Engineer: The target is a PadR family transcriptional regulator from Halobacteria, possibly one domain of it: MFELTGFQRDLLYVIASLDRPSGQAVKELFEEDVGEVNHGRLYPNLDTLVNRSLVSKGQLDRRTNYYEITEEGLELLRERRAWENRMVEFLD

The starting binder is a nanobody: QVQLQESGGGLVQPGGSLRLSCAASGDTSGIKKMGWYRQSPGKQRELVATIDDDGIIQHVYSVKGRFTISRENAKNAWYLQMNSLKPEDTGVYYCHAKGENNDSSWGQGTQVTVSS

Here is the predicted structure of the unmutated complex.
Amino acid sequence: MFELTGFQRDLLYVIASLDRPSGQAVKELFEEDVGEVNHGRLYPNLDTLVNRSLVSKGQLDRRTNYYEITEEGLELLRERRAWENRMVEFLD
Amino acid sequence: QVQLQESGGGLVQPGGSLRLSCAASGDTSGIKKMGWYRQSPGKQRELVATIDDDGIIQHVYSVKGRFTISRENAKNAWYLQMNSLKPEDTGVYYCHAKGENNDSSWGQGTQVTVSS
């Protein structure tokens, strides 16, 4: 469950925070909060999240796909947050 | 240069509605994306909703079904209709415009307070 790269985990959080985002919407919010990312890095990593069943992919229209976090993805994030809270309990 | 001015903020009870307006002036021809951000006390400014020049809309999950962004190109204005307001929606709401060169323009903000 913790085998994602930091980049993939950050993408998973960004996807979860938006209402069925397109890849472009994910890119834009990620770049606002985290840092610049190009097309060649973004989409292979989105595909990895989909292939691992952490994200599902559908169509907004004929030309635009959307992404949505799955229950498996939510559980991964929940487990990560619980682990983080234990590791740095003093920040609370 | 683009100047943005928000209006429509105020005090409202939980469950109420407000409509925020953003008027753009100056050189508006280059605006590619329009949006709304908010900042709650003690927190960083966060995205609420955007609409781009193709009409593609994005909302954050927490406002899904409650907030609607729209635009009126003839008036160089965009709006945020806020329904079913909750105390956690309290904050300063900023309109935002992003240009062709990724230049950002921000309004001065309008206070929205949701309190019983």
């Amino acid at each position: 469950m913790f085998e994602l790269t930091g980049f993939q985990r950050d993408l998973l959080y960004v996807i979860a925070s938006l209402d069925r985002p397109s890849g472009q919407a994910v890119k834009e919010l990620f770049e606002e909060d985290v840092g610049e990312v190009n097309h060649g890095r973004l989409y292979p990593n989105l595909d990895t999240l989909v292939n691992r069943s952490l994200v599902s992919k559908g169509q907004l229209d004929r030309r635009t796909n959307y992404y949505e976090i799955t229950e498996e993805g939510l559980e991964l994030l929940r487990e990560r947050r619980a682990w983080e809270n234990r590791m740095v309990e003093f920040l609370d | 240069q683009v100047q943005l001015q928000e209006s429509g903020g105020g005090l409202v009870q939980p469950g109420g509605s407000l409509r925020l307006s953003c008027a753009a002036s100056g050189d508006t021809s280059g605006i590619k994306k329009m949006g709304w951000y908010r900042q709650s006390p003690g927190k960083q400014r966060e995205l609420v909703a955007t609409i781009d020049d193709d009409g593609i809309i994005q909302h954050v999950y927490s406002v899904k079904g409650r907030f609607t962004i729209s635009r009126e190109n003839a008036k160089n204005a965009w709006y945020l209709q806020m329904n079913s307001l909750k105390p956690e929606d309290t904050g300063v709401y900023y309109c935002h415009a992003k240009g062709e060169n990724n230049d950002s323009s921000w309004g001065q903000g309008t206070q929205v307070t949701v309190s019983s």

How does it sit?

Analyst: Numbering sequentially along each chain, binder K33 in CDR1 forms a salt bridge with target E28, and framework Y37 hydrogen-bonds to and rests against target E32. In CDR2, binder Q58 and H59 meet the target loop around D19. Framework Y61 lies against target S17 and L18, and framework K64 pairs with target D19. All structures and outcomes here are computed predictions, not measurements.

Engineer: The first step is T28V/Q58E. Binder T28 has no steady contact, while Q58 touches target L18, P21 and A25 and hydrogen-bonds to the D19 backbone. Does this tend to improve or spoil binding?

Analyst: It is predicted to spoil it badly, leaving no reliable pose. Glutamate cannot donate glutamine's hydrogen bond and brings negative charge near target D19, though either replacement could contribute.

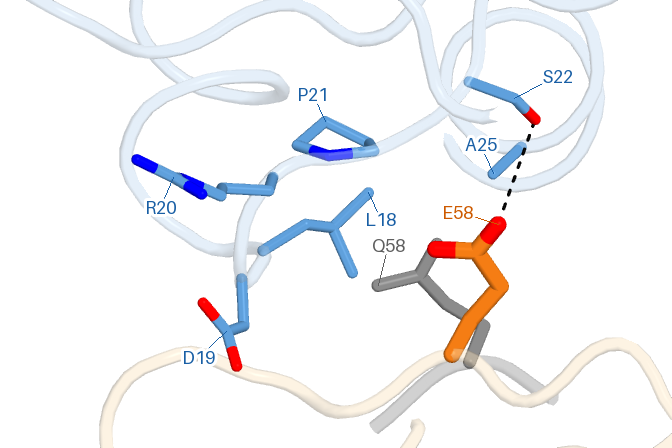
Binder Q58E is shown with the old side chain gray, the new one orange, and target residues including L18, D19, P21 and A25 blue. Only one of the repeated predictions is pictured each time, with dashes for its possible hydrogen bonds; the description keeps to bonds found in a majority of the models.

Engineer: Q58Y alone replaces that same loop-binding glutamine. Does the variant bind less or more avidly than the baseline?

Analyst: Far less avidly, by prediction, with no dependable placement. The ring probably fits poorly where the slimmer amide reaches the target backbone.

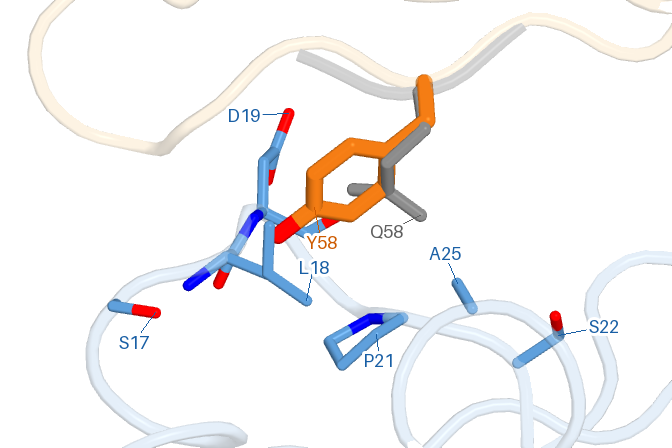
Binder Q58Y is overlaid on the earlier pose beside target L18, D19, P21 and A25.

Engineer: K33P/H59Y changes the lysine paired with target E28 and the histidine whose backbone bonds to that of target D19. In which direction does it push binding?

Analyst: Steeply downward in the prediction, and the pose becomes uncertain. Proline removes the charge and may distort the backbone; tyrosine's share is unknown.

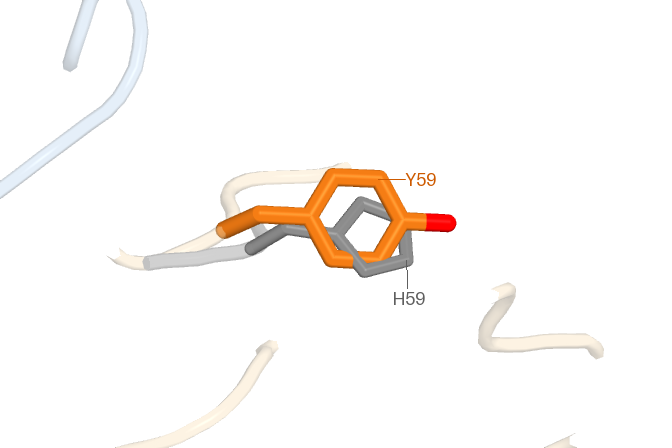
Binder H59Y is shown with no target residue near enough to draw.

Engineer: K33N/Q58N alters the contacts with target E28 and the D19 loop. Should I expect a boost?

Analyst: No, expect a large decline, with no trustworthy pose. Asparagine lacks lysine's charge and is one carbon shorter than glutamine, so both contacts may suffer.

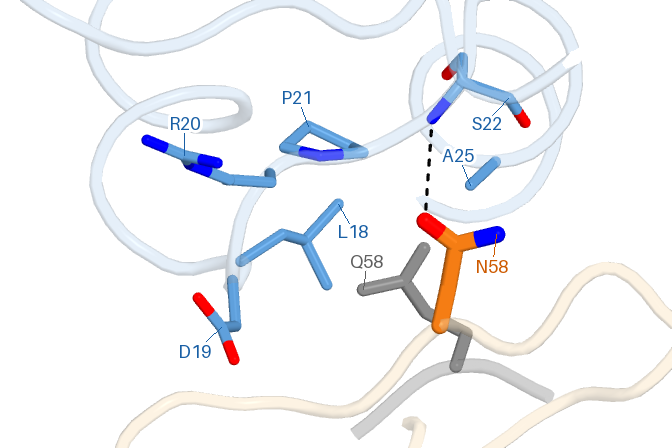
Binder Q58N appears beside target L18, D19, P21 and A25.

Engineer: Would you expect K33R/Q58W, at those same two contacts, to loosen the binder's hold?

Analyst: Yes, the modelled hold loosens greatly, and no clear pose emerges. Arginine keeps the positive charge, so the bulky tryptophan is the likelier cause.

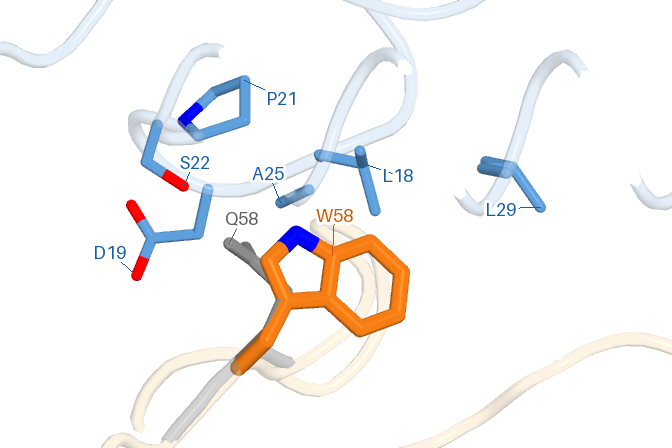
Binder Q58W is overlaid on the earlier pose near target L18, D19, P21, A25 and L29.

Engineer: G30S/K33R/D53S/Q58D changes those two again, plus binder G30 and D53, which have no steady contacts. Does it improve or spoil binding?

Analyst: It spoils predicted binding severely, and the placement is unresolved. A short, acidic aspartate near target D19 is a plausible cause, but the four replacements cannot be separated.

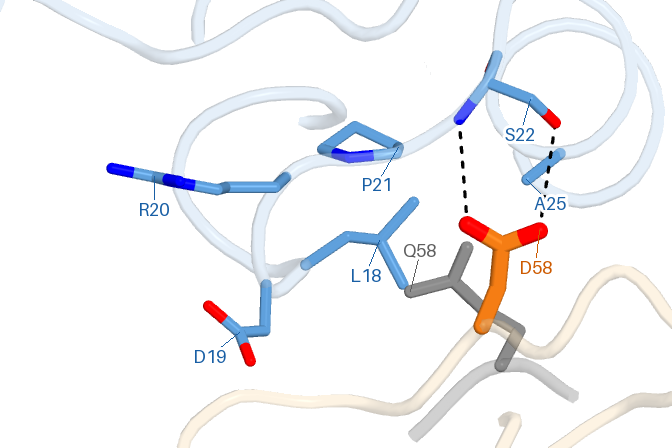
Binder Q58D appears with target L18, D19, P21 and A25.

Engineer: K33Y/H59Y puts tyrosines at the salt bridge to target E28 and the backbone bond to target D19. Does it bind less or more avidly?

Analyst: Much less avidly, as computed, without a credible pose. Tyrosine cannot supply the salt bridge, which may explain the loss.

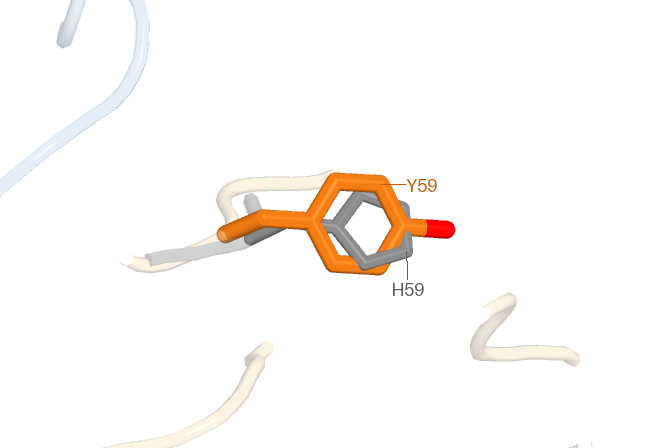
Binder H59Y appears without target residues, none being close enough to draw.

Engineer: Which way does K33L alone, replacing the partner of target E28, push binding?

Analyst: Sharply downward, the prediction says, with no settled pose. This step isolates position 33, and suggests that a hydrocarbon side chain cannot stand in for its positive charge.

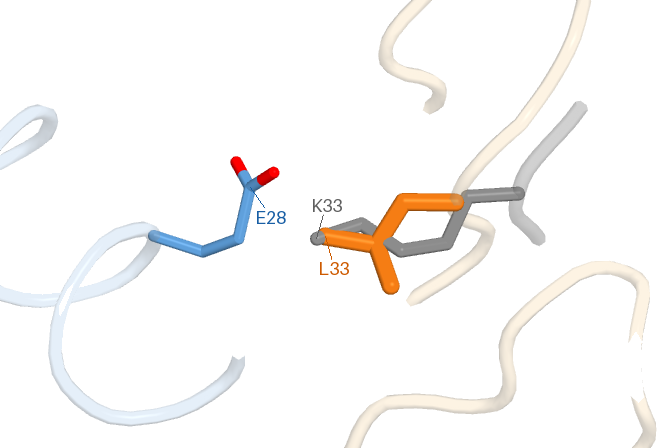
Binder K33L is shown with target E28.

Engineer: Should I expect a boost from K33T/Q58H, at the contacts with target E28 and the D19 loop?

Analyst: No, expect a steep decline. No pose is reliable, but threonine cannot form the salt bridge, and histidine may not reproduce glutamine's geometry.

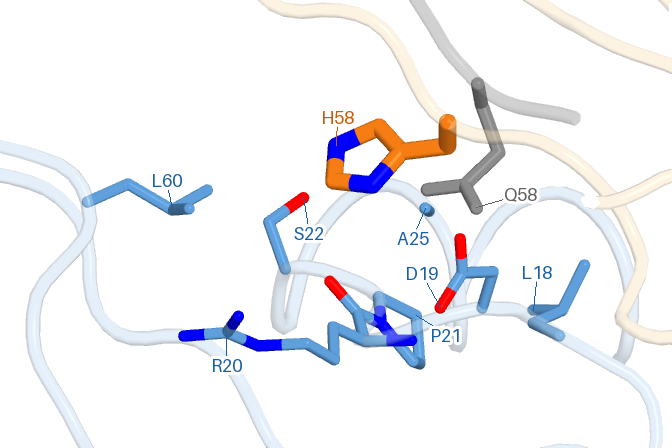
Binder Q58H appears near target L18, D19, P21, A25 and L60.

Engineer: Q58H/H59D changes both residues that bond to the backbone of target D19. Would it loosen the hold?

Analyst: Yes, the predicted hold is far looser and the placement uncertain, even with binder K33 intact. Losing glutamine probably matters, and aspartate may be repelled by target D19. The starting design remains the baseline.

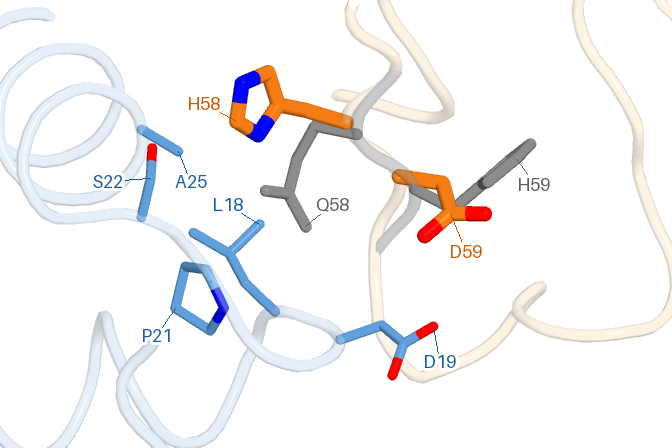
Binder Q58H/H59D is overlaid on the earlier pose beside target L18, D19, P21 and A25.

Engineer: K33R/D52F changes the partner of target E28 and a CDR2 aspartate with no steady contact. Does it tend to improve or spoil binding?

Analyst: It is predicted to improve it greatly, and becomes the baseline. Binder R33 forms salt bridges with both target E28 and E32, F52 lies against target Q24, A25 and E28, and framework L47 now touches target L29. Arginine's broad charged group seems to suit two acids a helical turn apart, while phenylalanine covers the helix and removes a negative charge. Neither replacement earns the credit alone.

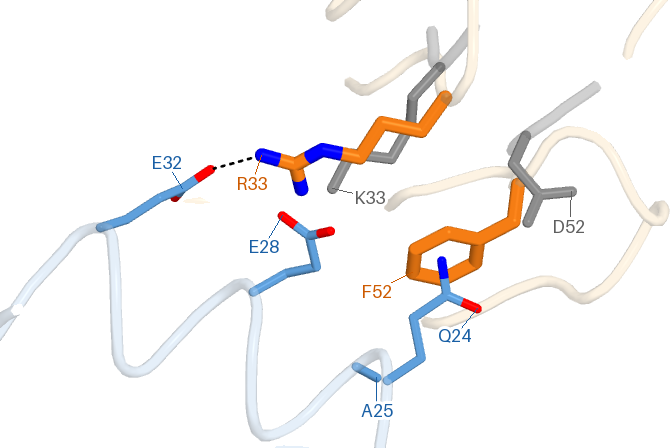
Binder K33R/D52F is shown with target Q24, A25, E28 and E32.

Engineer: H59N replaces the histidine that bonds backbone to backbone with target D19. Does it bind less or more avidly than this baseline?

Analyst: About equally avidly, by prediction, so H59 stays. Asparagine makes the same bond, presumably because that bond needs no side-chain atoms.

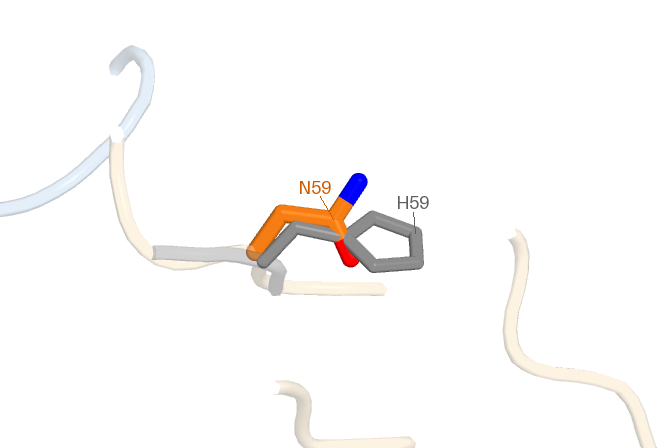
Binder H59N is shown with no target residue within drawing range.

Engineer: R33T/Q58E changes the arginine bridging target E28 and E32 and the glutamine against the target's D19 loop. In which direction does binding go?

Analyst: Far downward in the prediction, with no convincing pose, so the baseline stands. Binder F52 apparently cannot make up for losing both the positive charge and the amide.

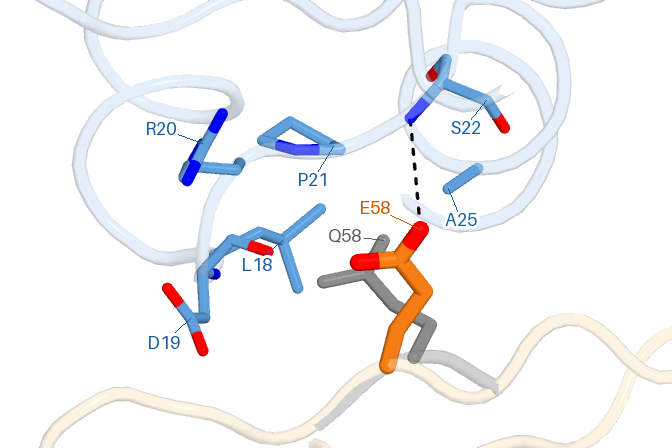
Binder Q58E appears beside target L18, D19, P21 and A25.

Engineer: Binder S104, in CDR3, has no steady contact. Should I expect S104R to boost binding?

Analyst: Yes, a boost is predicted, and it is carried forward. R104 adds a salt bridge to target E32, the likely source of the gain. Relative to the previous baseline, binder Y61 gains packing against target S17, while binder Y37 loses its packing against target E32.

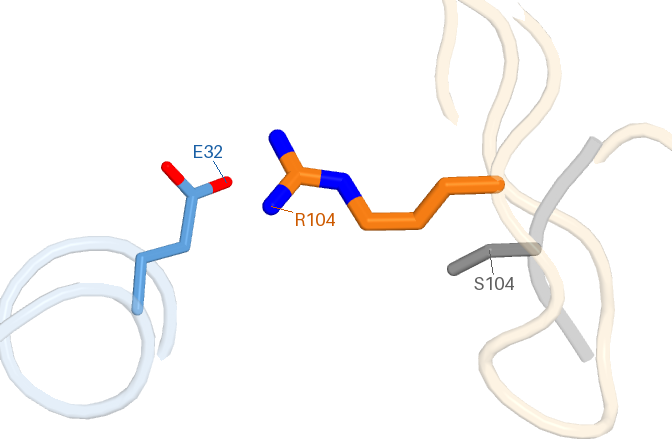
Binder S104R is shown with target E32.

Engineer: M34E/D54T/G99L/N101D changes four binder residues without steady contacts. Would you expect it to loosen the hold?

Analyst: No, the modelled hold tightens, and all four enter the baseline. Binder T54 and D53 now hydrogen-bond to target Q24, and F52 also reaches target L29. Trading an acid for a hydroxyl near this acidic helix may help, but D54T is not isolated. The other three still make no steady contact, so contacts cannot explain any part they play.

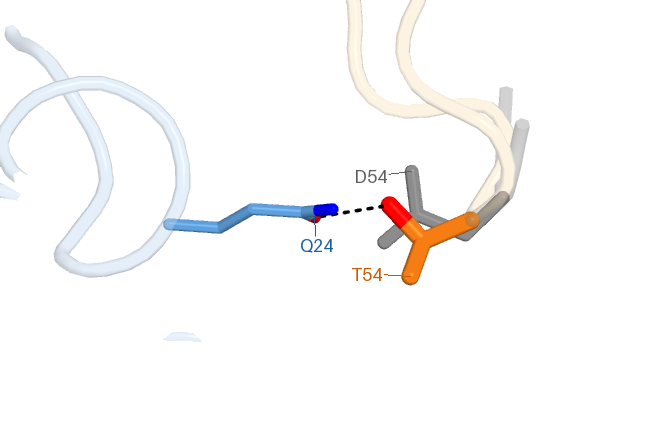
Binder D54T is shown with target Q24.

Engineer: R33S/G55S replaces the arginine paired with target E28 and E32, and a CDR2 glycine with no steady contact. Does it improve or spoil binding?

Analyst: It is predicted to spoil it, so neither replacement is kept. Neither serine holds a steady contact. Binder L47 and F52 lose target L29, and binder D53 loses its bond to target Q24, although binder Y37 and R104 gain packing against target E32. The missing salt bridges are the likeliest cause.

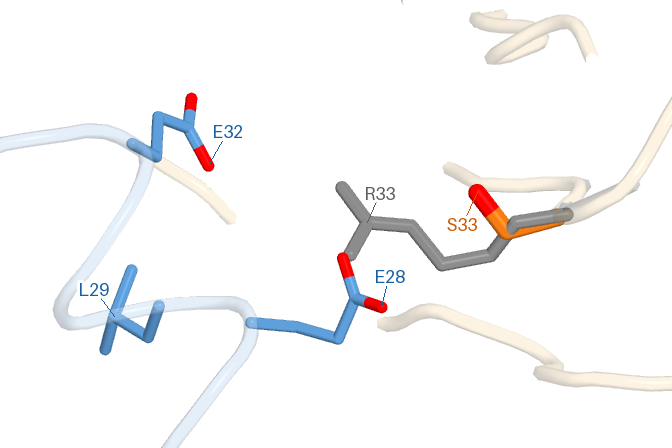
Binder R33S appears with target E28, L29 and E32.

Engineer: Which design is best overall?

Analyst: The one carrying K33R/M34E/D52F/D54T/G99L/N101D/S104R, with a confidently modelled interface and far better predicted binding than the start: QVQLQESGGGLVQPGGSLRLSCAASGDTSGIKREGWYRQSPGKQRELVATIFDTGIIQHVYSVKGRFTISRENAKNAWYLQMNSLKPEDTGVYYCHAKLEDNDRSWGQGTQVTVSS

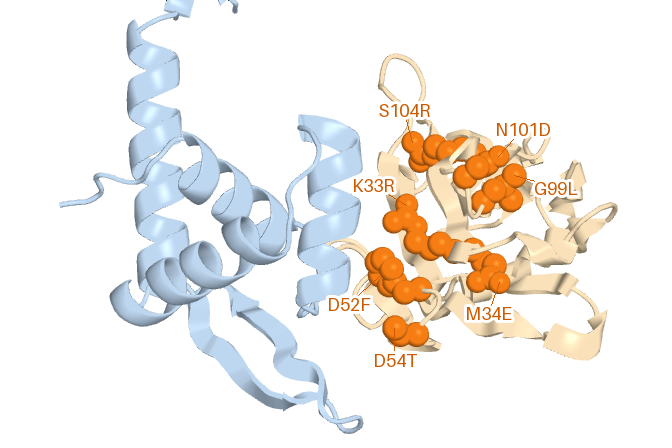
The whole final complex shows the target in pale blue and the binder in pale orange, with side chains that differ from the start as orange spheres.

Engineer: What does this target want from a binder?

Analyst: Along the target helix, the predictions favor positive charge facing E28 and E32, supplied by binder R33 and R104, with binder Y37 hydrogen-bonding to E32. The favored design also has hydrophobic cover from F52 and L47 around target A25 and L29, and small polar residues at binder 53 and 54 for target Q24, although D53 sits close to the like charge of target E28. Binder I56 adds a contact with target T64.

At the target's D19 loop, they favor keeping glutamine at binder 58: every variant replacing it fares far worse, though only tyrosine is tested alone. Binder 59 works through its backbone and accepts histidine or asparagine. Framework Y61 and K64 complete that patch but are never varied. The predictions argue against an uncharged residue at binder 33, and against bulkier, shorter or acidic replacements at 58.